# Side-chain swaps in a minibinder against an AbrB family transcriptional regulator-like protein

The binder covers a surface made mostly of strands and loops, where aromatic rings lie alongside polar and positively charged side chains. This surface belongs to an AbrB family transcriptional regulator-like protein, of which the sequence below may be a single domain.

Target sequence: MQSLIGNNRRADISFFPNGRIDISARLSRLLSLQSGDTIDIKFDGYEYYIYVRNRSPLGGRFEAQCFPSNKKGRHFRAYSRRLYAAVSRACHADGCLRIAAGEVRTICDTTHVSLITLAYHD

Starting binder, a helical design of 64 residues: NSREEFAEFMRRAIDAYEPSESLEDFLVSLEAAAKNYPSVREFARRMIRRYRRTIERKARRAAQ

Predicted complex (target, then binder):
């Protein structure tokens, strides 16, 4: 069974079992993503947050490193099976995971955006 | 080192390519990654051209 959560709301980020991550223009703007930025996800005891771990201008590891995925440069693509595993565990779900972004917070001068995983816990 | 890192990135990206994915968007992402590796940019662009045919075949087979 595939998730239908994205049918009733915007999917701000999508995680695929093979590790592909598609990041919408909306979430890219919230994170101020630039080509080469590395993302990560953390849990604060209550919610999961996505944030830019490294503002890497050049080089480095490719895991979870974001690059523009359309000509306008508004959508981003990254690859990480590690992040898929974390989100799959948080949602208690497999397959393609279409996740909406929630509240925006600033923690230690870094923008964090919550990931709405509770819909998968029904 | 950078050549090896880019080659590994290409392998992972091609393995993750799905036939329903826009080929144009996939190629844009590869070019963007190549730009982030200026020391091997020419090598990266040659690899993208070389593997374009392979990616196109994957897309055509899925459409059948």
């Amino acid at each position: 069974m595939q998730s239908l959560i994205g049918n009733n709301r915007r999917a701000d980020i999508s995680f695929f079992p093979n590790g592909r991550i598609d990041i919408s223009a909306r979430l890219s703007r919230l994170l101020s993503l630039q080509s080469g930025d590395t993302i990560d996800i953390k849990f604060d005891g209550y919610e999961y947050y996505i944030y830019v771990r490294n503002r890497s201008p050049l080089g480095g590891r490719f895991e979870a490193q974001c690059f523009p995925s359309n000509k306008k440069g508004r959508h981003f693509r990254a690859y990480s099976r590690r992040l898929y595993a974390a989100v799959s565990r948080a949602c208690h779900a497999d397959g393609c995971l279409r996740i909406a972004a929630g509240e925006v917070r600033t923690i230690c001068d870094t923008t964090h955006v919550s990931l709405i995983t509770l819909a998968y816990h029904d | 080192n950078s050549r090896e890192e880019f080659a590994e990135f290409m392998r992972r990206a091609i393995d993750a390519y799905e036939p329903s994915e826009s080929l144009e968007d996939f190629l844009v992402s590869l070019e963007a990654a190549a730009k982030n590796y200026p020391s091997v940019r020419e090598f990266a662009r040659r690899m993208i051209r070389r593997y374009r045919r392979t990616i196109e075949r994957k897309a055509r087979r899925a459409a059948q």

All structures and binding effects here are computed, and only experiments could confirm them. Each round swaps binder residues in the incumbent, the best design so far, and compares the result with it.

## Round 1: F26M

Phe26, in the binder's second helix, only grazes target Arg77 and Tyr79. Methionine is predicted to be harmful, and the variant cannot be placed reliably on the target. Such light contact explains little, though the ring may support the binder's own fold.

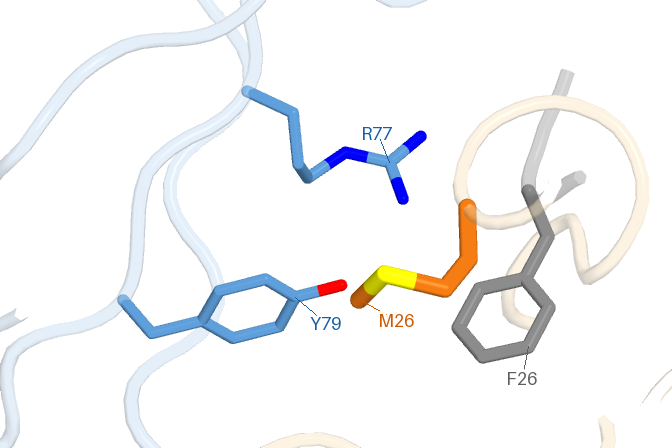
F26M overlaid on the incumbent's pose near target Arg77 and Tyr79, with the old side chain gray, the new one orange and target residues blue. In every panel, a dashed line is a polar contact in that particular model; a bond that most other predictions lack is treated as absent in the text.

## Round 2: E18Y and Y37I

Both positions lie in binder loops. Glu18 brushes target Asn18 and Arg20, while Tyr37 rests against target Gly59 and Phe62 and hydrogen-bonds to the Gly60 backbone. Predicted binding is reduced, with no dependable pose. Isoleucine lacks tyrosine's ring and hydroxyl, but either swap could be responsible.

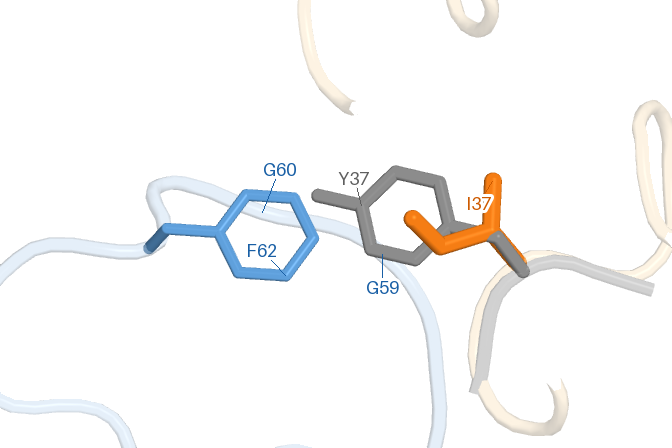
Y37I overlaid on the incumbent's pose near target Gly59, Gly60 and Phe62.

## Round 3: F6S

Phe6, in the first helix, makes marginal contact with target Phe62. With serine, predicted affinity is lower and the placement is uncertain. A small polar residue probably removes hydrophobic bulk needed near Phe62 or between the binder's helices.

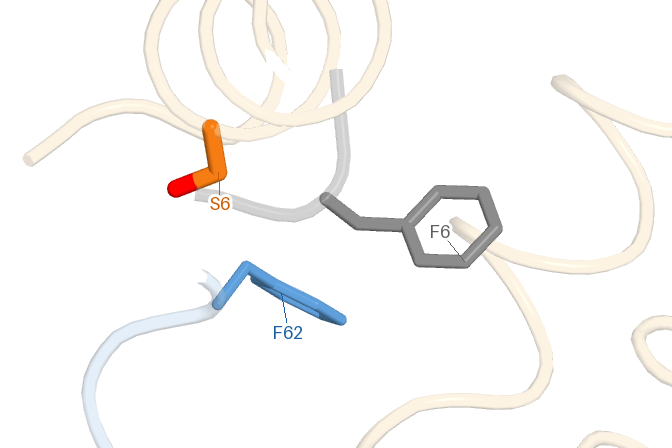
F6S overlaid on the incumbent's pose beside target Phe62.

## Round 4: E21P and D25N

The binder's loop residue Glu21 forms salt bridges with target Arg20 and Arg77, and Asp25 in the second helix touches target Ser69. The pair is predicted to be harmful, leaving the binding mode unresolved. Both swaps remove negative charge near a basic surface, and proline may also distort the loop.

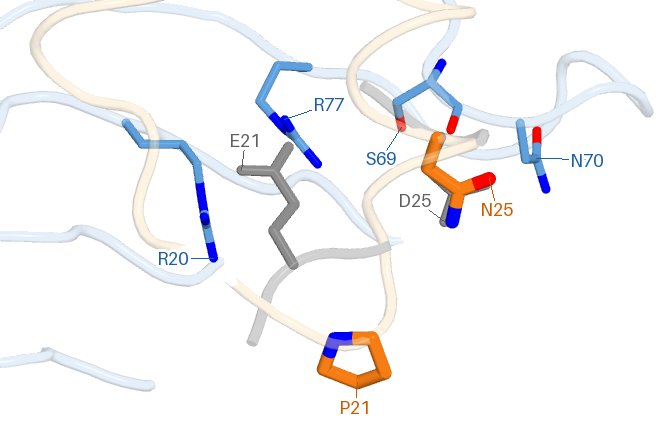
E21P and D25N overlaid on the incumbent's pose near target Arg20, Ser69, Asn70 and Arg77.

## Round 5: E24R, V28A and A33P

Along the second helix, Glu24 forms a salt bridge with target Lys71, Val28 meets target Asn70, and Ala33 lies against target Phe67. Predicted binding is reduced, and no trustworthy pose emerges. Charge reversal beside a lysine, lost bulk and a helix-breaking proline are all plausible causes.

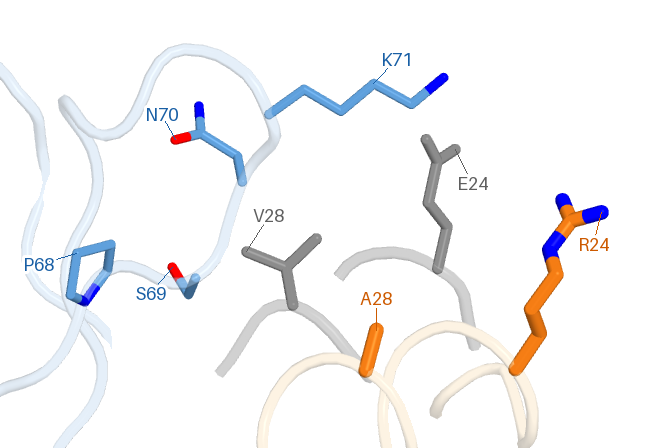
V28A and E24R near target Pro68, Ser69, Asn70 and Lys71.

## Round 6: S29T and Y51A

Ser29, in the second helix, skims target Phe67, Pro68, Ser69 and Arg77. Tyr51, in the third, has no lasting target contact. Predicted affinity is much higher, and both swaps enter the incumbent.

Thr29 hydrogen-bonds to the target's Pro68 backbone, and binder Tyr37 gains a hydrogen bond to target Gln65. Threonine's extra methyl may help seat its hydroxyl. Ala51 stays off the interface but could act through the fold, so neither swap can take sole credit.

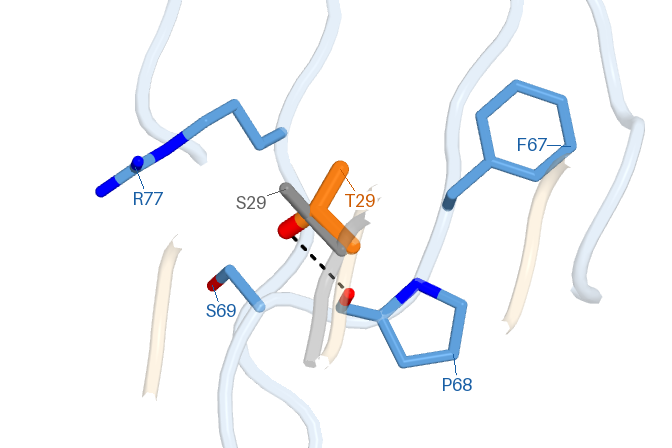
S29T near target Phe67, Pro68, Ser69 and Arg77.

## Round 7: T29L

Thr29 now hydrogen-bonds to the backbone of target Pro68. Leucine is predicted to be very harmful, and the variant finds no reliable placement. It lacks the hydroxyl and is probably too large for a spot where the helix runs close to the target.

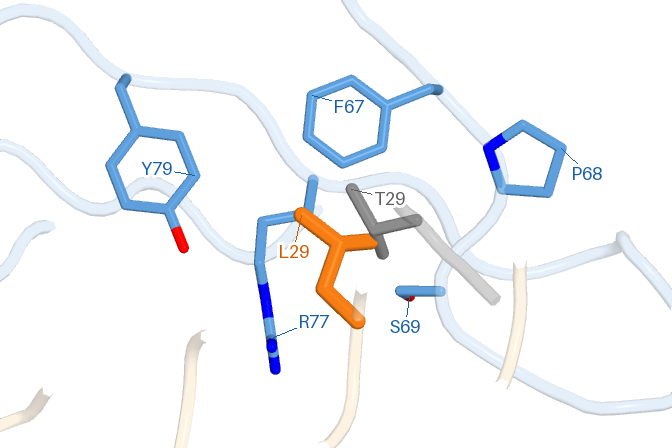
T29L near target Phe67, Pro68, Ser69, Arg77 and Tyr79.

## Round 8: N36I

Asn36, late in the second helix, hydrogen-bonds to target Ser35 and the Pro57 backbone and leans on target Phe67. Predicted binding is essentially unchanged, so the incumbent keeps asparagine. Ile36 contacts target Pro57 and Phe67, while the bond from binder Tyr37 to target Gln65 disappears. Nonpolar contact seems to offset the lost hydrogen bonds.

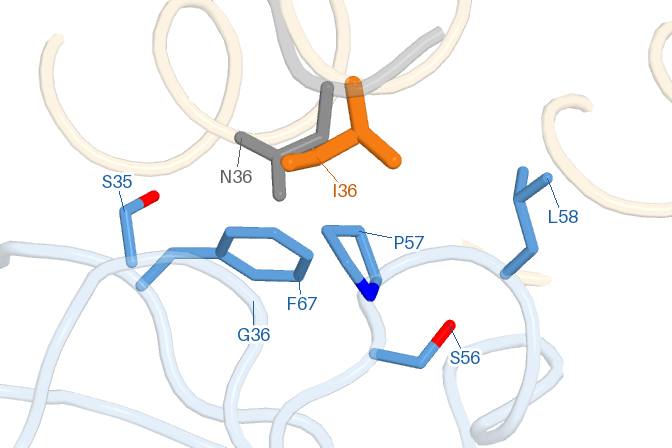
N36I near target Ser35, Pro57 and Phe67.

## Round 9: F26L

Binder Phe26 still sits at the fringe of target Arg77 and Tyr79. With leucine, predicted affinity is much lower and the pose is in doubt. Together with the methionine result, this suggests that hydrophobicity alone is insufficient and that the ring's shape matters, perhaps within the binder's core.

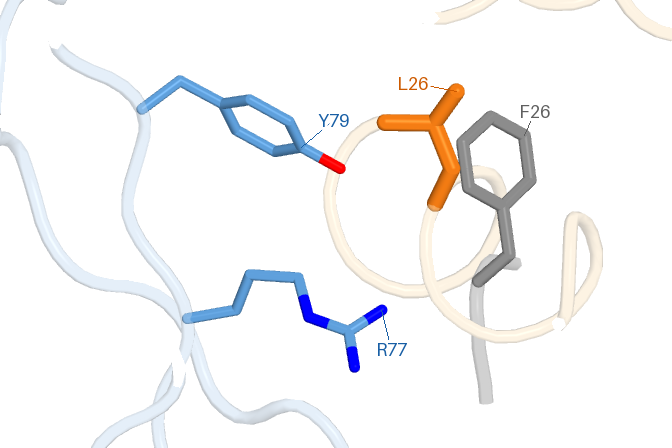
F26L near target Arg77 and Tyr79.

## Round 10: E5H and F9H

In the first helix, Glu5 touches target Gly60 and Phe62, and Phe9 nestles among target Phe62, Phe67 and Tyr79. Predicted binding is sharply reduced, without a credible pose. The more polar histidine may suit that aromatic cluster poorly, although the change at position 5 could also contribute.

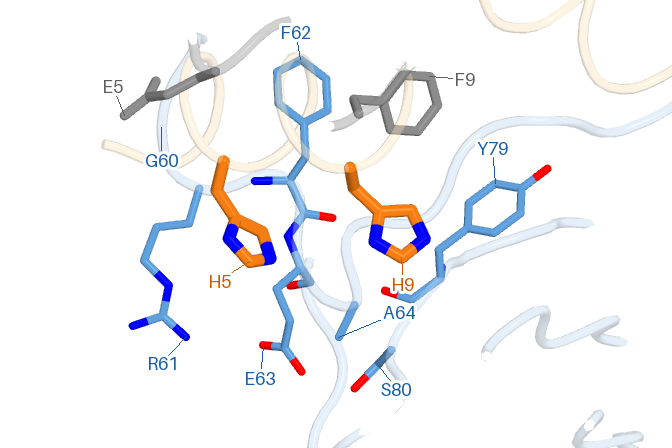
F9H and E5H overlaid on the incumbent's pose near target Gly60, Phe62, Glu63 and Tyr79.

## Round 11: V28T

Binder Val28 lies along the target loop of Ser69, Asn70 and Lys71. Threonine is predicted to be helpful and is carried forward.

Thr28 contacts target Ser69 and Asn70, and binder Glu21 now also lies against target Arg20. Binder Phe6 loses contact with target Phe62, binder Glu24 no longer rests on target Lys71, and binder Thr29 gives up its bond to the Pro68 backbone. The contacts thus do not readily explain the gain, though a hydroxyl on a valine-shaped side chain may suit this polar loop.

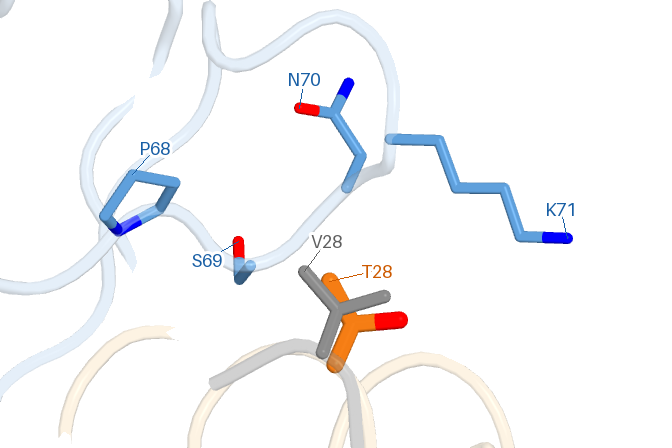
V28T near target Pro68, Ser69, Asn70 and Lys71.

## Round 12: E5T, F9M and E21N

Binder Glu5 touches target Phe62, Phe9 meets target Phe67 and Tyr79, and Glu21 pairs with target Arg20 and Arg77. The combination is predicted to be very harmful, and its placement is unreliable. It removes an aromatic ring and the salt bridges at once, so the cause cannot be narrowed to one swap.

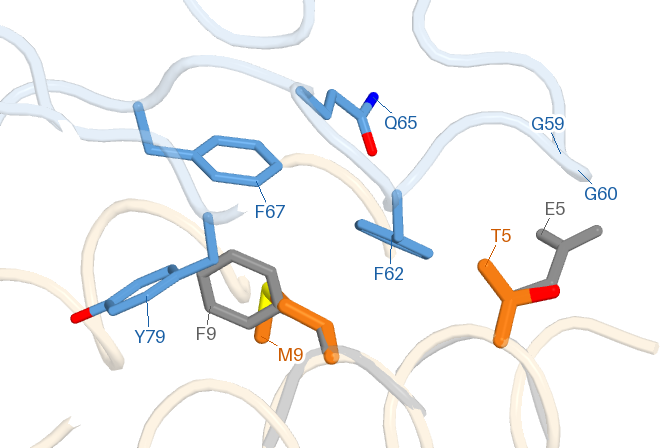
F9M and E5T overlaid on the incumbent's pose near target Phe62, Phe67 and Tyr79.

## Round 13: R12E, A13N and T29F

In the first helix, Arg12 contacts target Glu63 and Tyr79, and Ala13 also meets Tyr79. Binder Thr29 rests against target Arg77. Predicted affinity is far lower.

Glu12 only brushes target Arg81, and Asn13 hardly reaches Tyr79. Phe29 contacts target Phe67 and Arg77, and binder Phe6 regains Phe62. However, binder Ala16 loses its backbone hydrogen bond to target Asn18 and its contact with Tyr79, and binder Glu18 loses its bond to Asn18. Added bulk at positions 13 and 29 may lever this region away from the target.

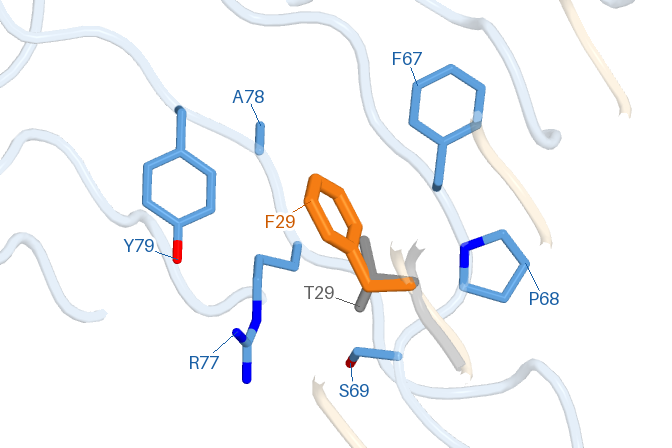
T29F near target Phe67, Pro68, Arg77 and Tyr79.

## Round 14: E21Q

Binder Glu21 bridges target Arg20 and Arg77. With glutamine, predicted binding is greatly reduced and no convincing pose remains. Because glutamine keeps nearly the same size and shape, this single swap points to the negative charge as what matters.

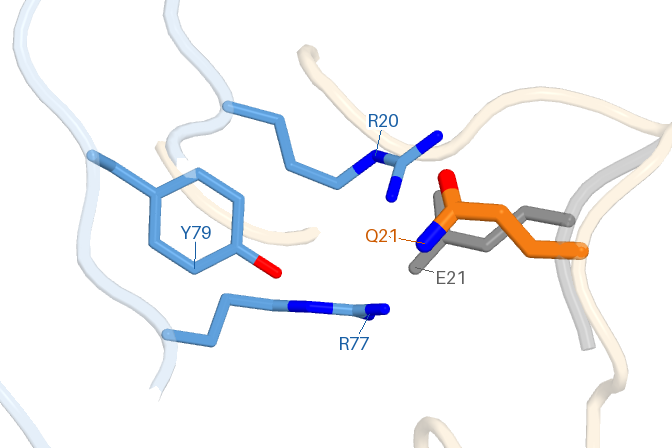
E21Q overlaid on the incumbent's pose near target Arg20, Arg77 and Tyr79.

## Round 15: A33I and Y37D

Binder Ala33 sits against target Phe67, and Tyr37 against target Phe62. These swaps are predicted to be very harmful, with the binding mode left uncertain. Isoleucine may crowd a tight contact, while aspartate puts charge where a ring met a ring.

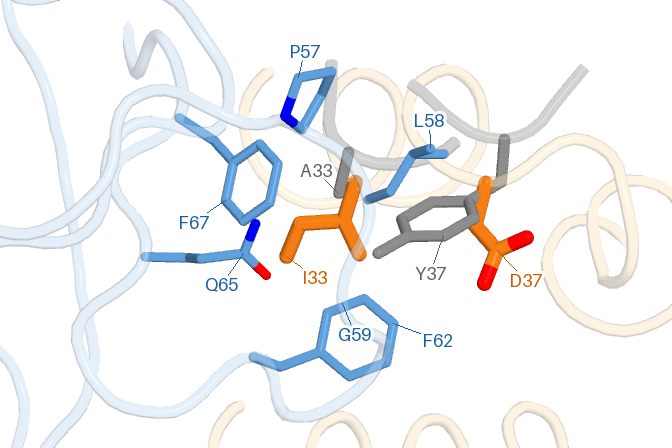
A33I and Y37D near target Pro57, Phe62, Gln65 and Phe67.

## Round 16: S2I, E21D and A32S

Ser2, in the first helix, has no persistent target contact. Binder Glu21 pairs with target Arg20 and Arg77, and Ala32 in the second helix touches target Pro68. Predicted binding is improved, and all three swaps join the incumbent.

Ile2 reaches target Phe62, as binder Phe6 does once more. Asp21 preserves both salt bridges with a shorter side chain. Ser32 contacts target Phe67 and Pro68 and hydrogen-bonds to the Pro68 backbone. The gain may come from better cover of Phe62, the new bond or the shorter acid, in unknown shares.

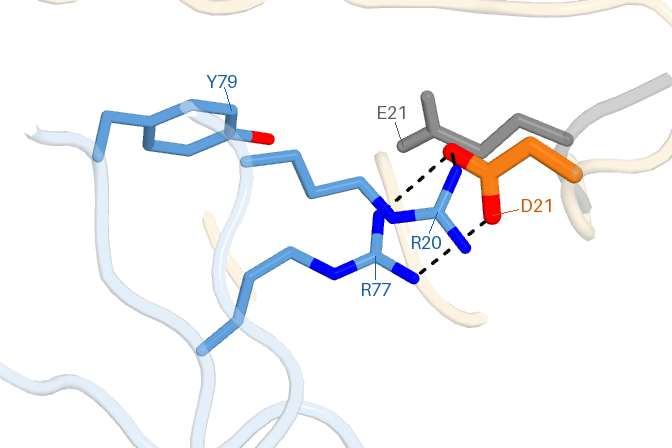
E21D near target Arg20, Arg77 and Tyr79.

## Round 17: F6M, R12I and S32D

Binder Phe6 contacts target Phe62, Arg12 now only skims target Glu63 and Tyr79, and Ser32 bonds to the target's Pro68 backbone. Predicted affinity is much lower.

The pose shifts. Met6 keeps Phe62 and Ile12 meets target Gly19, Tyr79 and Arg81, but Asp32 loses the hydrogen bond and only grazes target Phe67. Binder Ala16, Thr29 and Tyr37 find new contacts, while binder Glu5 leaves Phe62 and both Ala16 and Glu18 leave target Asn18. Aspartate normally cannot donate a hydrogen bond to a backbone carbonyl, which may contribute to the displacement.

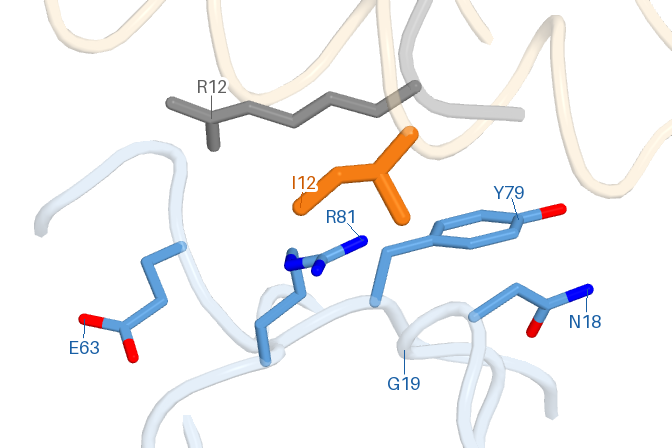
R12I near target Asn18, Gly19, Glu63, Tyr79 and Arg81.

## Round 18: R50E

Arg50, in the third helix, makes no sustained contact with the target. Reversing its charge is predicted to be harmless but brings no clear gain, so the incumbent stands. Glu50 is likewise off the interface, which probably explains the indifference.

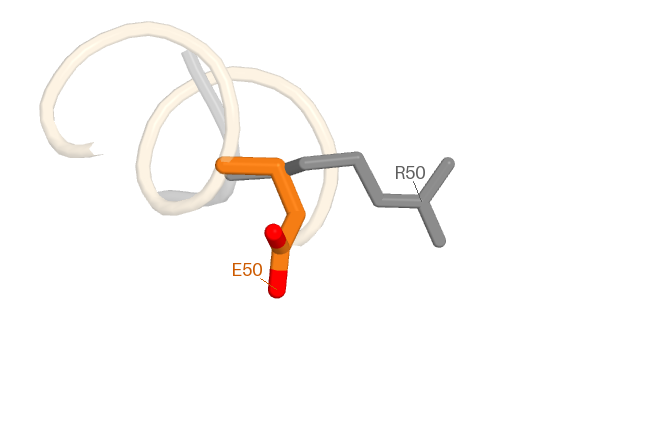
R50E, with no target residue close enough to be drawn.

## Round 19: E5P and E18G

Binder Glu5 rests on target Phe62, and binder Glu18 hydrogen-bonds to target Asn18. Predicted binding is strongly reduced, and the variant has no well-defined pose. Proline may disturb the first helix, while glycine removes the bonding side chain and may loosen the loop.

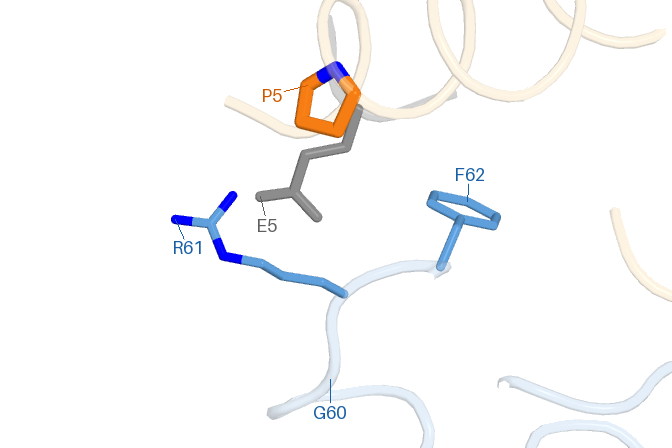
E5P overlaid on the incumbent's pose near target Gly60, Arg61 and Phe62.

## The resulting design

The best design overall comes from round 16 and carries S2I, E21D, V28T, S29T, A32S and Y51A. Its predicted affinity is much higher than that of the starting binder, and its interface is modelled with confidence.

Final sequence: NIREEFAEFMRRAIDAYEPSDSLEDFLTTLESAAKNYPSVREFARRMIRRARRTIERKARRAAQ

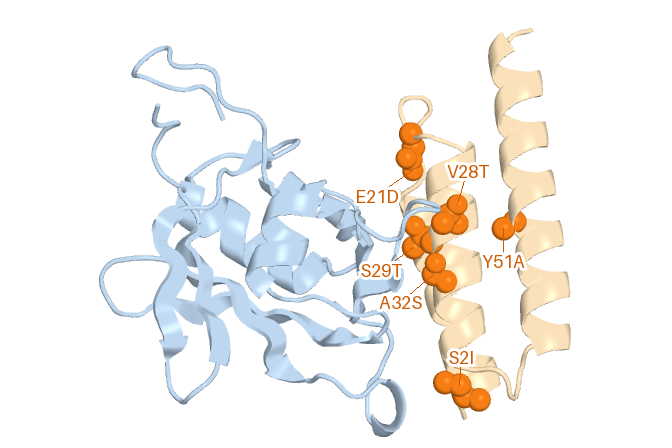
The whole final complex, with the target pale blue, the binder pale orange and side chains that differ from the start as orange spheres.

## What the target wants from a binder

The predictions favor hydrophobic cover for target Phe62, Phe67 and Tyr79. Binder Phe9 touches all three, with Ile2, Glu5, Phe6 and Tyr37 around Phe62 and small alanines at 13, 16 and 33 against Tyr79 or Phe67. Phe26 is also preferred despite its slight contact.

They favor an acid at binder position 21, either glutamate or aspartate, facing target Arg20 and Arg77. Small hydroxyl-bearing residues at 28, 29 and 32 suit the target's Phe67 to Asn70 stretch and neighboring Arg77. Binder Glu18 and Tyr37 add hydrogen bonds at the edges, while position 36 accepts asparagine or isoleucine and position 50 tolerates either charge.

Single swaps argue against neutralizing position 21, placing leucine at 29, shrinking Phe6 to serine or making Phe26 aliphatic. Combined swaps suggest, less firmly, avoiding proline in the contacting helices, aspartate at 32 and loss of the rings at 9 and 37.